Student: The target is a phosphotyrosine protein phosphatase I domain-containing protein from leotiomyceta.

Target sequence: MTDSNNISVLFVCLGNICRSTMAEGVFRSLAKSNPRIGEVDSAGTGAYHTLDPPDYRTMATLRKHSITDYDHGARQVRGEDFHNFDYIFAMDHYNLRDLQRLQNKVNNKGPKSKANLMLFGEFGGKKQAEEVGDPYYGADNGFEVVFEQVSRFSRNFLDEVVNKKQ

Starting nanobody, numbered sequentially like the target: EVQLQASGGGFVQPGGSLRLSCAASGSLSGVFAIGWFRQAPGKEREFVSAIIISRPDLSYYADSVKGRFTISRDNSKNTVYLQMNSLRAEDTATYYCAPRGYGSSSGEYSYWGQGTQVTVSS

Structure prediction before any mutation:
């Protein structure tokens, strides 16, 4: 039961330093002992921060909530991600639009993508999907808002899709 | 603050292999990543590969070396390695390793140390 072929998840925002790294850190922590979860990663739609560590405020927020074993080097989404991940979660509609464009290119060039591409906020527990706003230029409490959102989405995804998969 | 020393360069024929070492004197505490860079005469220094110290399973490669080069770390020796296979003439350069901290500006690797020369020629 160490097979990582179950469910692999990729979190995507613009720069891969704030929102998607927060989501990855939280999700890895929640899924740590879940044998149904395969590879977990994050990436950006842009290359602005390639190989940068997560934003210090993201790391501080994770540490505040006792998540101390996460680290990451920023990277851009690649075409092969659409063949390697079962779920690709966008943080906002701009991310989703860019990812849809890339997925269409992948599907037009060869084998169809296996990835389920959607907003992470589809798992918000509300009628309408939530966006996770970019906290980069805002006040520091914006990072706590992101943490609450991605924690709730992660728990709901695990409960509704992974642990109750039919 | 941490001093890094690159070694293991040499002369090799095209298609050959070399293994470079990046040895740290002192603690890697506070180091986010160790990167390999190279500079050929008359060219700018370019990124080759990097490894995340706290997550050595996370490694990154320039497109020009993907599939041919492998970066790794030996925790017991405070040493990062660059295994270079299928070497080509265009890989000829002085190779440097450098540390990057968490508090640095984006993309900043500090202190470059001495490099090691790799020459790929028949």
């Amino acid at each position: 039961m160490t097979d990582s072929n179950n469910i692999s998840v990729l979190f995507v925002c613009l720069g891969n330093i704030c929102r998607s790294t927060m989501a990855e850190g939280v999700f890895r922590s929640l899924a740590k002992s879940n044998p149904r979860i395969g590879e977990v990663d994050s990436a950006g739609t842009g290359a602005y921060h390639t190989l940068d560590p997560p934003d210090y405020r993201t790391m501080a927020t994770l540490r505040k909530h006792s998540i101390t074993d996460y680290d990451h080097g920023a990277r851009q989404v690649r075409g092969e991600d659409f063949h390697n991940f079962d779920y690709i979660f966008a943080m906002d509609h701009y991310n989703l639009r860019d990812l849809q464009r890339l997925q269409n290119k992948v599907n037009n060039k060869g084998p169809k993508s296996k990835a389920n591409l959607m907003l992470f906020g589809e798992f918000g527990g509300k009628k309408q999907a939530e966006e996770v706003g970019d906290p980069y230029y805002g006040a520091d409490n914006g990072f706590e808002v992101v943490f609450e959102q991605v924690s709730r989405f992660s728990r709901n995804f695990l409960d509704e899709v992974v642990n109750k998969k039919q | 603050e941490v001093q890094l020393q690159a070694s293991g360069g040499g002369f090799v024929q095209p298609g050959g292999s070399l293994r470079l070492s990046c040895a740290a004197s002192g603690s890697l505490s506070g180091v986010f990543a160790i990167g390999w860079f190279r500079q050929a005469p008359g060219k700018e220094r370019e990124f080759v590969s990097a490894i995340i110290i706290s997550r050595p399973d996370l490694s990154y490669y320039a497109d020009s070396v993907k599939g041919r080069f492998t970066i790794s770390r030996d925790n017991s020796k405070n040493t990062v390695y660059l295994q270079m296979n299928s070497l080509r003439a265009e890989d000829t350069a002085t190779y440097y390793c450098a540390p990057r901290g968490y508090g640095s500006s984006s993309g900043e690797y500090s202190y470059w140390g001495q490099g090691t020369q790799v020459t790929v020629s028949s």

Tutor: Every structure and outcome here is a computed prediction, not a measurement.

Student: What does F32E do in the nanobody's CDR1?

Tutor: It comes out behind the starting design in the prediction. Phe32 rests against the target's Asp52, Pro53, Asp71 and His72, whereas the Glu32 mutant has no reliable pose. Replacing a ring with a negative charge beside two aspartates is probably unfavorable.

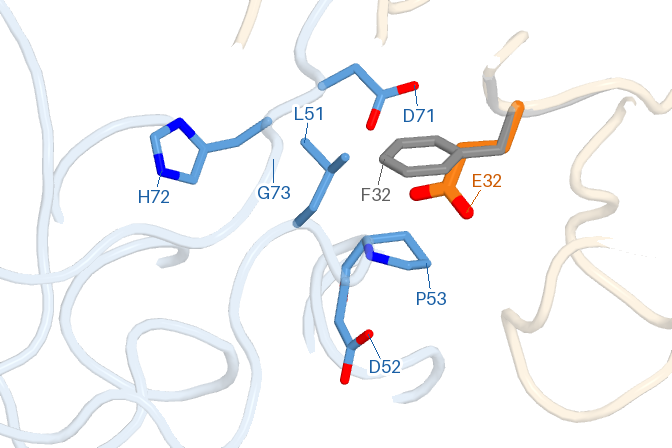
F32E overlaid on the earlier pose near target Asp52, Pro53, Asp71 and His72, with the old side chain gray, the new one orange and target residues blue. These views use one predicted model apiece and draw its polar contacts as dashes; the text goes by what most predictions agree on, which may be fewer bonds.

Student: And L58R, in CDR2?

Tutor: That is a predicted gain, and this mutant becomes the incumbent. Leu58 only grazes target residues 71 to 73. Arg58 forms salt bridges with the target's Glu39 and Asp41, which seem to outweigh the like charge of its nearby Arg75. The binder's Arg55 also gains hydrogen bonds to target His72 and the Val40 backbone.

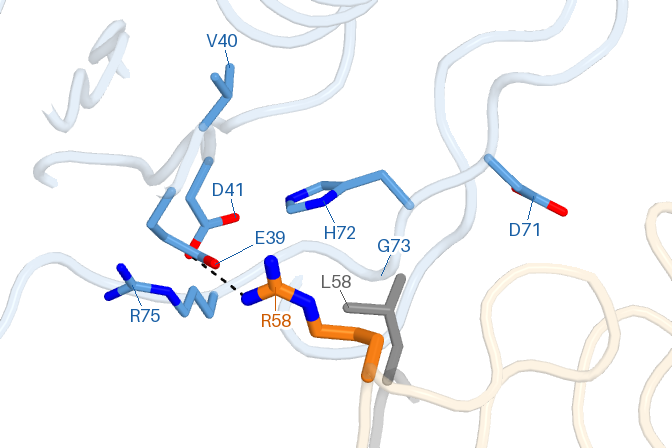
L58R with target Glu39, Asp41 and Arg75.

Student: What about R58V?

Tutor: It is predicted to be damaging, and the complex cannot be modelled with confidence. Valine is short and uncharged, so it cannot replace those salt bridges. Arg58 stays.

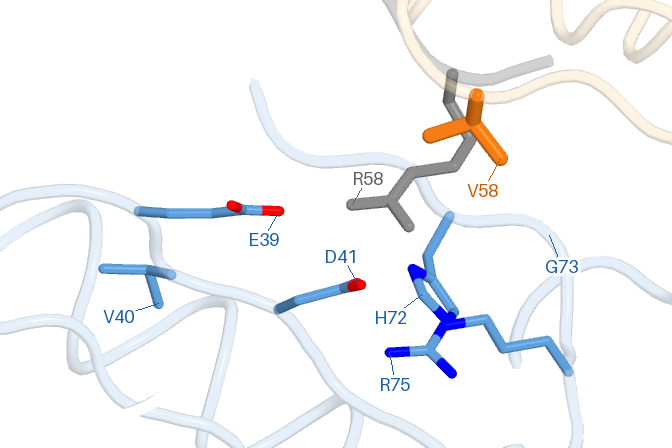
R58V with target Glu39, Asp41 and Arg75.

Student: How does F32Y fare?

Tutor: It falls far behind the incumbent in the prediction. Tyrosine adds only a hydroxyl, which may not fit where Phe32 meets the target's Pro53 and His72. With no dependable pose, that remains a guess.

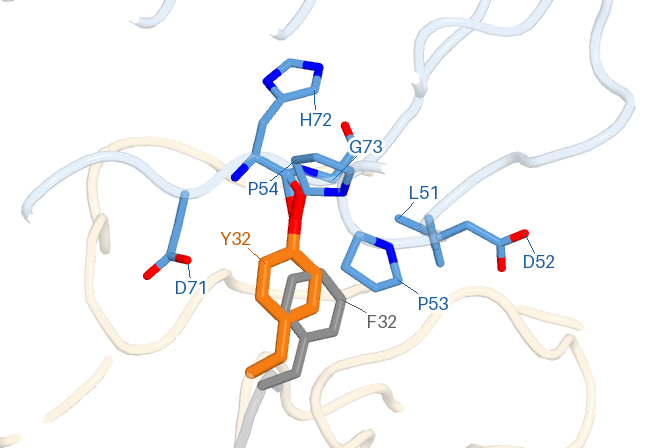
F32Y with target Asp52, Pro53, Asp71 and His72.

Student: What happens with Y102G, in CDR3?

Tutor: A large predicted loss. Tyr102 lies against the target's Pro53 and Asp71 and hydrogen-bonds to that aspartate. Glycine has no side chain for either job and may loosen the loop. The mutant's placement is uncertain.

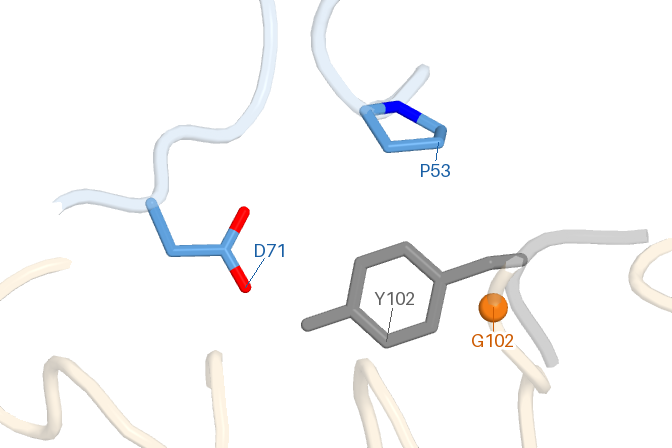
Y102G overlaid on the earlier pose, with target Pro53 and Asp71.

Student: And R100K, in the same loop?

Tutor: It is predicted to be tolerated, about level with the incumbent. Like arginine, lysine forms a salt bridge with target Asp52 and a hydrogen bond to the Leu51 backbone, so either positive side chain seems to serve. The binder's Arg55 loses its bond to target Val40. The incumbent keeps Arg100.

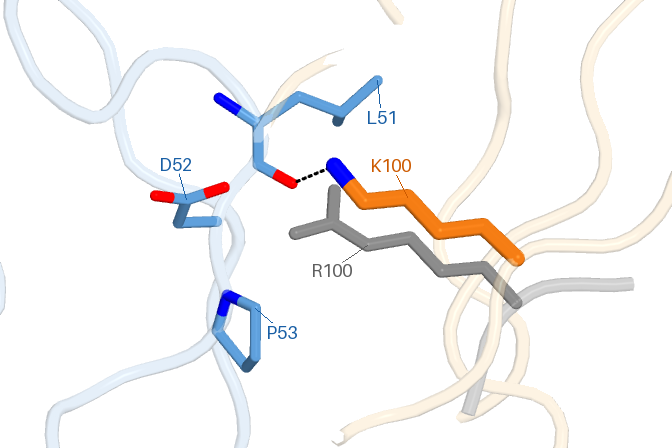
R100K with target Leu51, Asp52 and Pro53.

Student: What does S54G do in CDR2?

Tutor: It comes out ahead in the prediction and is carried forward. Ser54 hydrogen-bonds to target Asp71, which Gly54 merely brushes. Elsewhere, the binder's Arg55, Arg58 and Tyr60 gain packing against target Asp71, Arg75 and Thr50, respectively. Phe32 loses touch with Asp71, and Arg58 gives up its bridge to Glu39. Glycine's flexibility may let its neighbors settle better, though the contacts alone do not establish that.

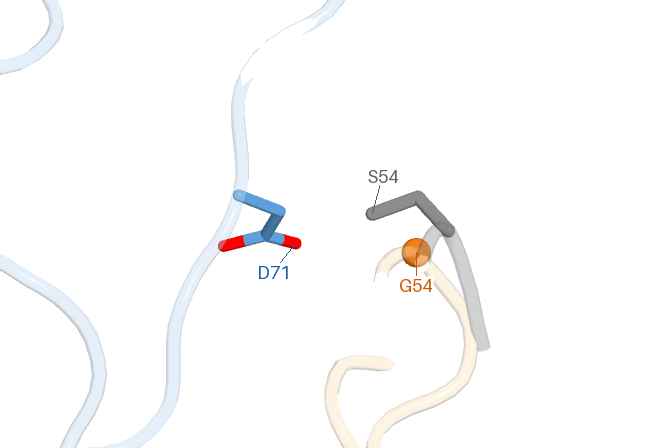
S54G with target Asp71.

Student: How about Y102R?

Tutor: The predicted loss is large, so Tyr102 stays. Arginine could in principle pair with target Asp71, but no convincing pose emerges. Charge apparently cannot stand in for a ring that lies on Pro53 while its hydroxyl is available for hydrogen bonding.

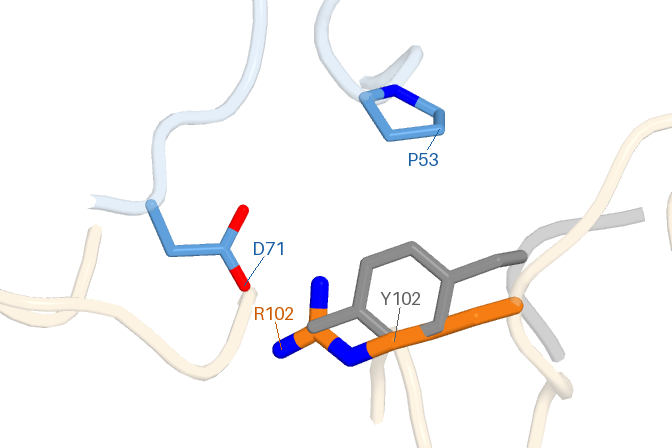
Y102R overlaid on the earlier pose, with target Pro53 and Asp71.

Student: And R55Y, in CDR2?

Tutor: It is predicted to be severely damaging. Although close to the target's positive Arg28, Arg55 bridges to Glu24 on a helix and Asp41 on a strand. It also hydrogen-bonds to His72 and the backbones of Val40 and Asp71. Tyr55 manages only a hydrogen bond to Arg28 and packing on Asp71.

The binder's Arg58 shifts away from target Arg75 toward Glu24 and Val40, and its Ile52 loses contact with target Gly73. That shift apparently cannot make up for the missing network, and Arg55 is retained.

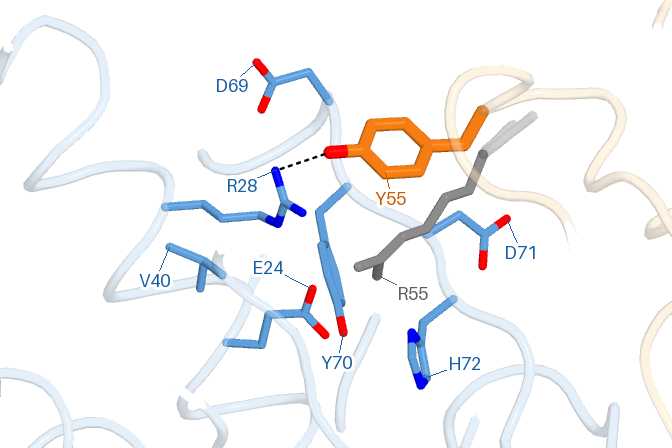
R55Y with target Glu24, Arg28, Val40, Asp71 and His72.

Student: What if R58L restores the original leucine?

Tutor: The mutant comes out behind in the prediction. In the incumbent, Arg58 bridges to target Asp41, hydrogen-bonds to the Gly73 backbone and lies against Gly73 and Arg75. Leucine only packs on His72, and the binder's Tyr60 loses its hydrogen bond to the target's Ala74 backbone. As with valine, a nonpolar side chain seems poorly suited here, so arginine remains.

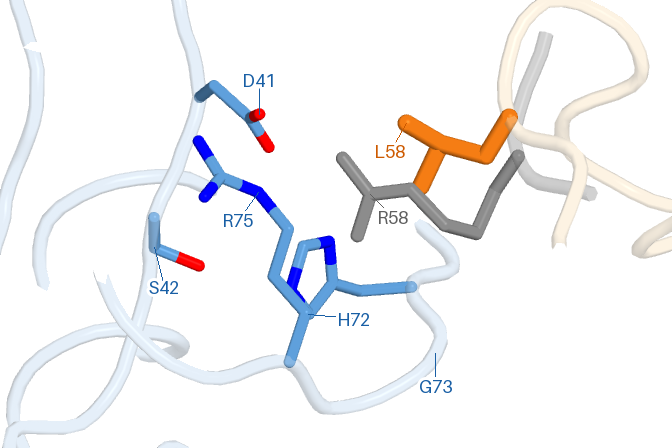
R58L with target Asp41, His72, Gly73 and Arg75.

Student: What about Y109F, in CDR3?

Tutor: It is predicted to be advantageous, giving a new incumbent. Tyr109 hardly reaches the target's Leu51, while Phe109 packs against it. Removing the hydroxyl plausibly makes the ring a better partner for this hydrophobic side chain.

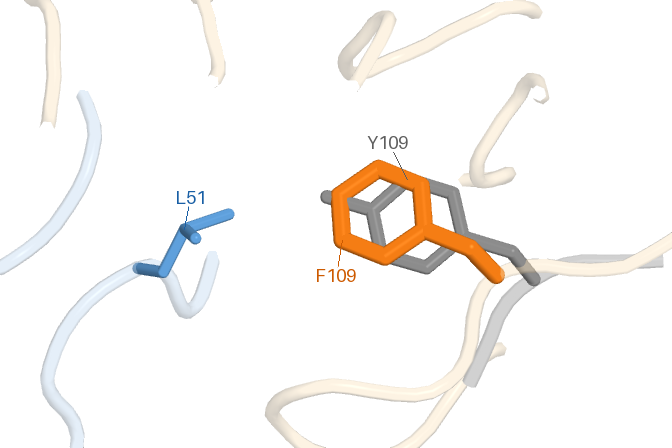
Y109F with target Leu51.

Student: How does Y102R do with Phe109 present?

Tutor: Again it lands far behind in the prediction, without a trustworthy pose. The added packing on target Leu51 does not appear to compensate for losing Tyr102's contacts with Pro53 and Asp71.

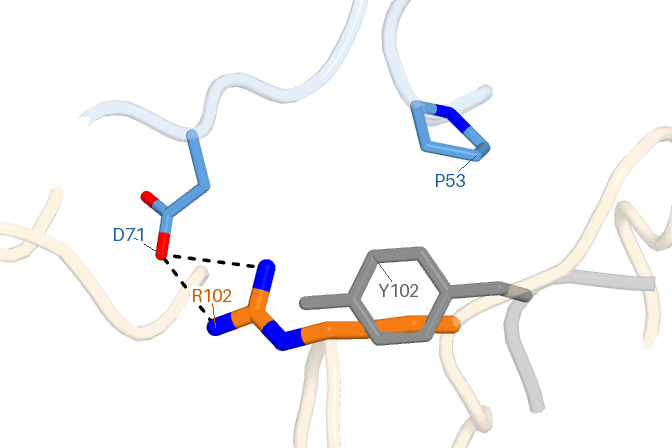
Y102R with target Pro53 and Asp71.

Student: And F32L?

Tutor: That brings a large predicted loss. Phe32 now touches target Leu51, Asp52, Pro53 and His72, and the leucine mutant cannot be placed reliably. Leucine is hydrophobic too, so the ring's size and flat shape probably matter.

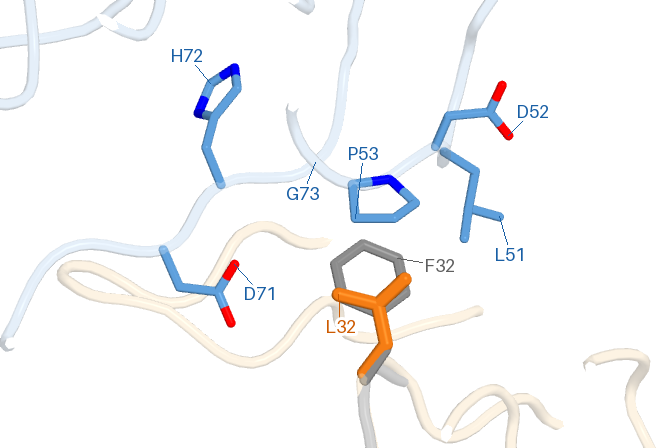
F32L overlaid on the earlier pose, with target Leu51, Asp52, Pro53 and His72.

Student: What does F32V give?

Tutor: It is predicted to be heavily damaging, and its pose is likewise uncertain. Valine is smaller still and probably cannot span the target loops carrying Pro53 and His72. Phe32 stays.

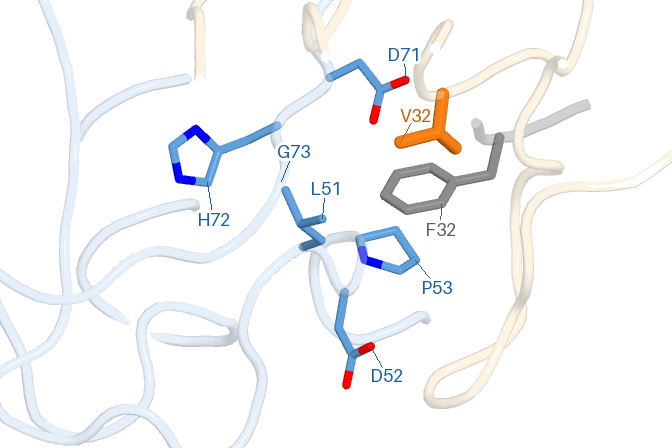
F32V with target Leu51, Asp52, Pro53 and His72.

Student: How about Y102K?

Tutor: It trails the incumbent by a wide margin in the prediction, with no credible pose. Lysine could offer target Asp71 a positive charge but, like glycine and arginine, it has no ring to lay against Pro53. Tyr102 is kept.

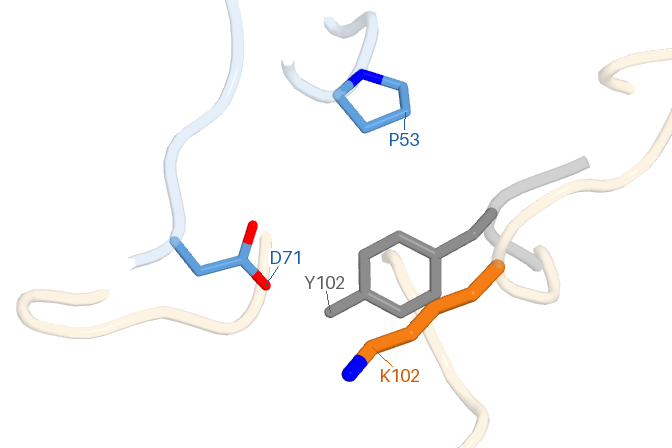
Y102K overlaid on the earlier pose, with target Pro53 and Asp71.

Student: Which design is best overall?

Tutor: The one combining S54G, L58R and Y109F. It comes out far ahead of the start in the prediction, with a confidently modelled interface.

Final sequence: EVQLQASGGGFVQPGGSLRLSCAASGSLSGVFAIGWFRQAPGKEREFVSAIIIGRPDRSYYADSVKGRFTISRDNSKNTVYLQMNSLRAEDTATYYCAPRGYGSSSGEFSYWGQGTQVTVSS

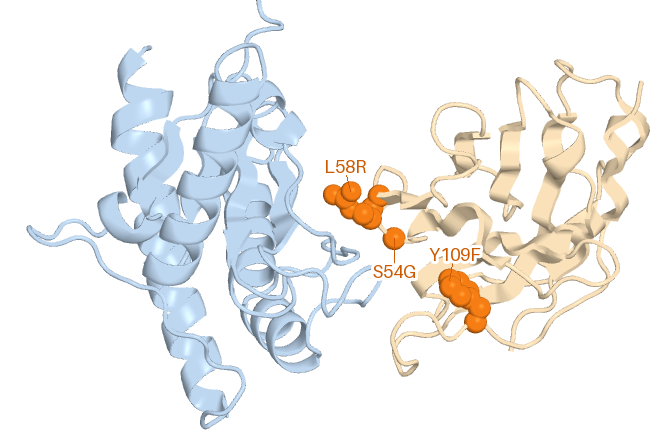
The whole final complex, with the target pale blue, the binder pale orange and side chains that differ from the start as orange spheres.

Student: What does this target want from a binder?

Tutor: The predictions favor aromatic rings against its two loops: Phe32 across Leu51 to Pro53 and His72, Tyr102 on Pro53 and Asp71, and Phe109 on Leu51. The binder's framework residues Phe47 and Tyr60 also contact Leu51, and Tyr60 hydrogen-bonds to the Gly73 and Ala74 backbones, though neither is tested by substitution.

They also favor positive side chains facing the target's acids: Arg55 for Glu24 and Asp41, Arg58 for Asp41, and arginine or lysine at 100 for Asp52. At binder position 54, glycine is preferred to serine.

They argue against nonpolar residues at 58, tyrosine at 55, and trading the rings at 32 or 102 for smaller or charged side chains. Even a hydroxyl matters, since phenylalanine is predicted to do better than tyrosine at both 32 and 109.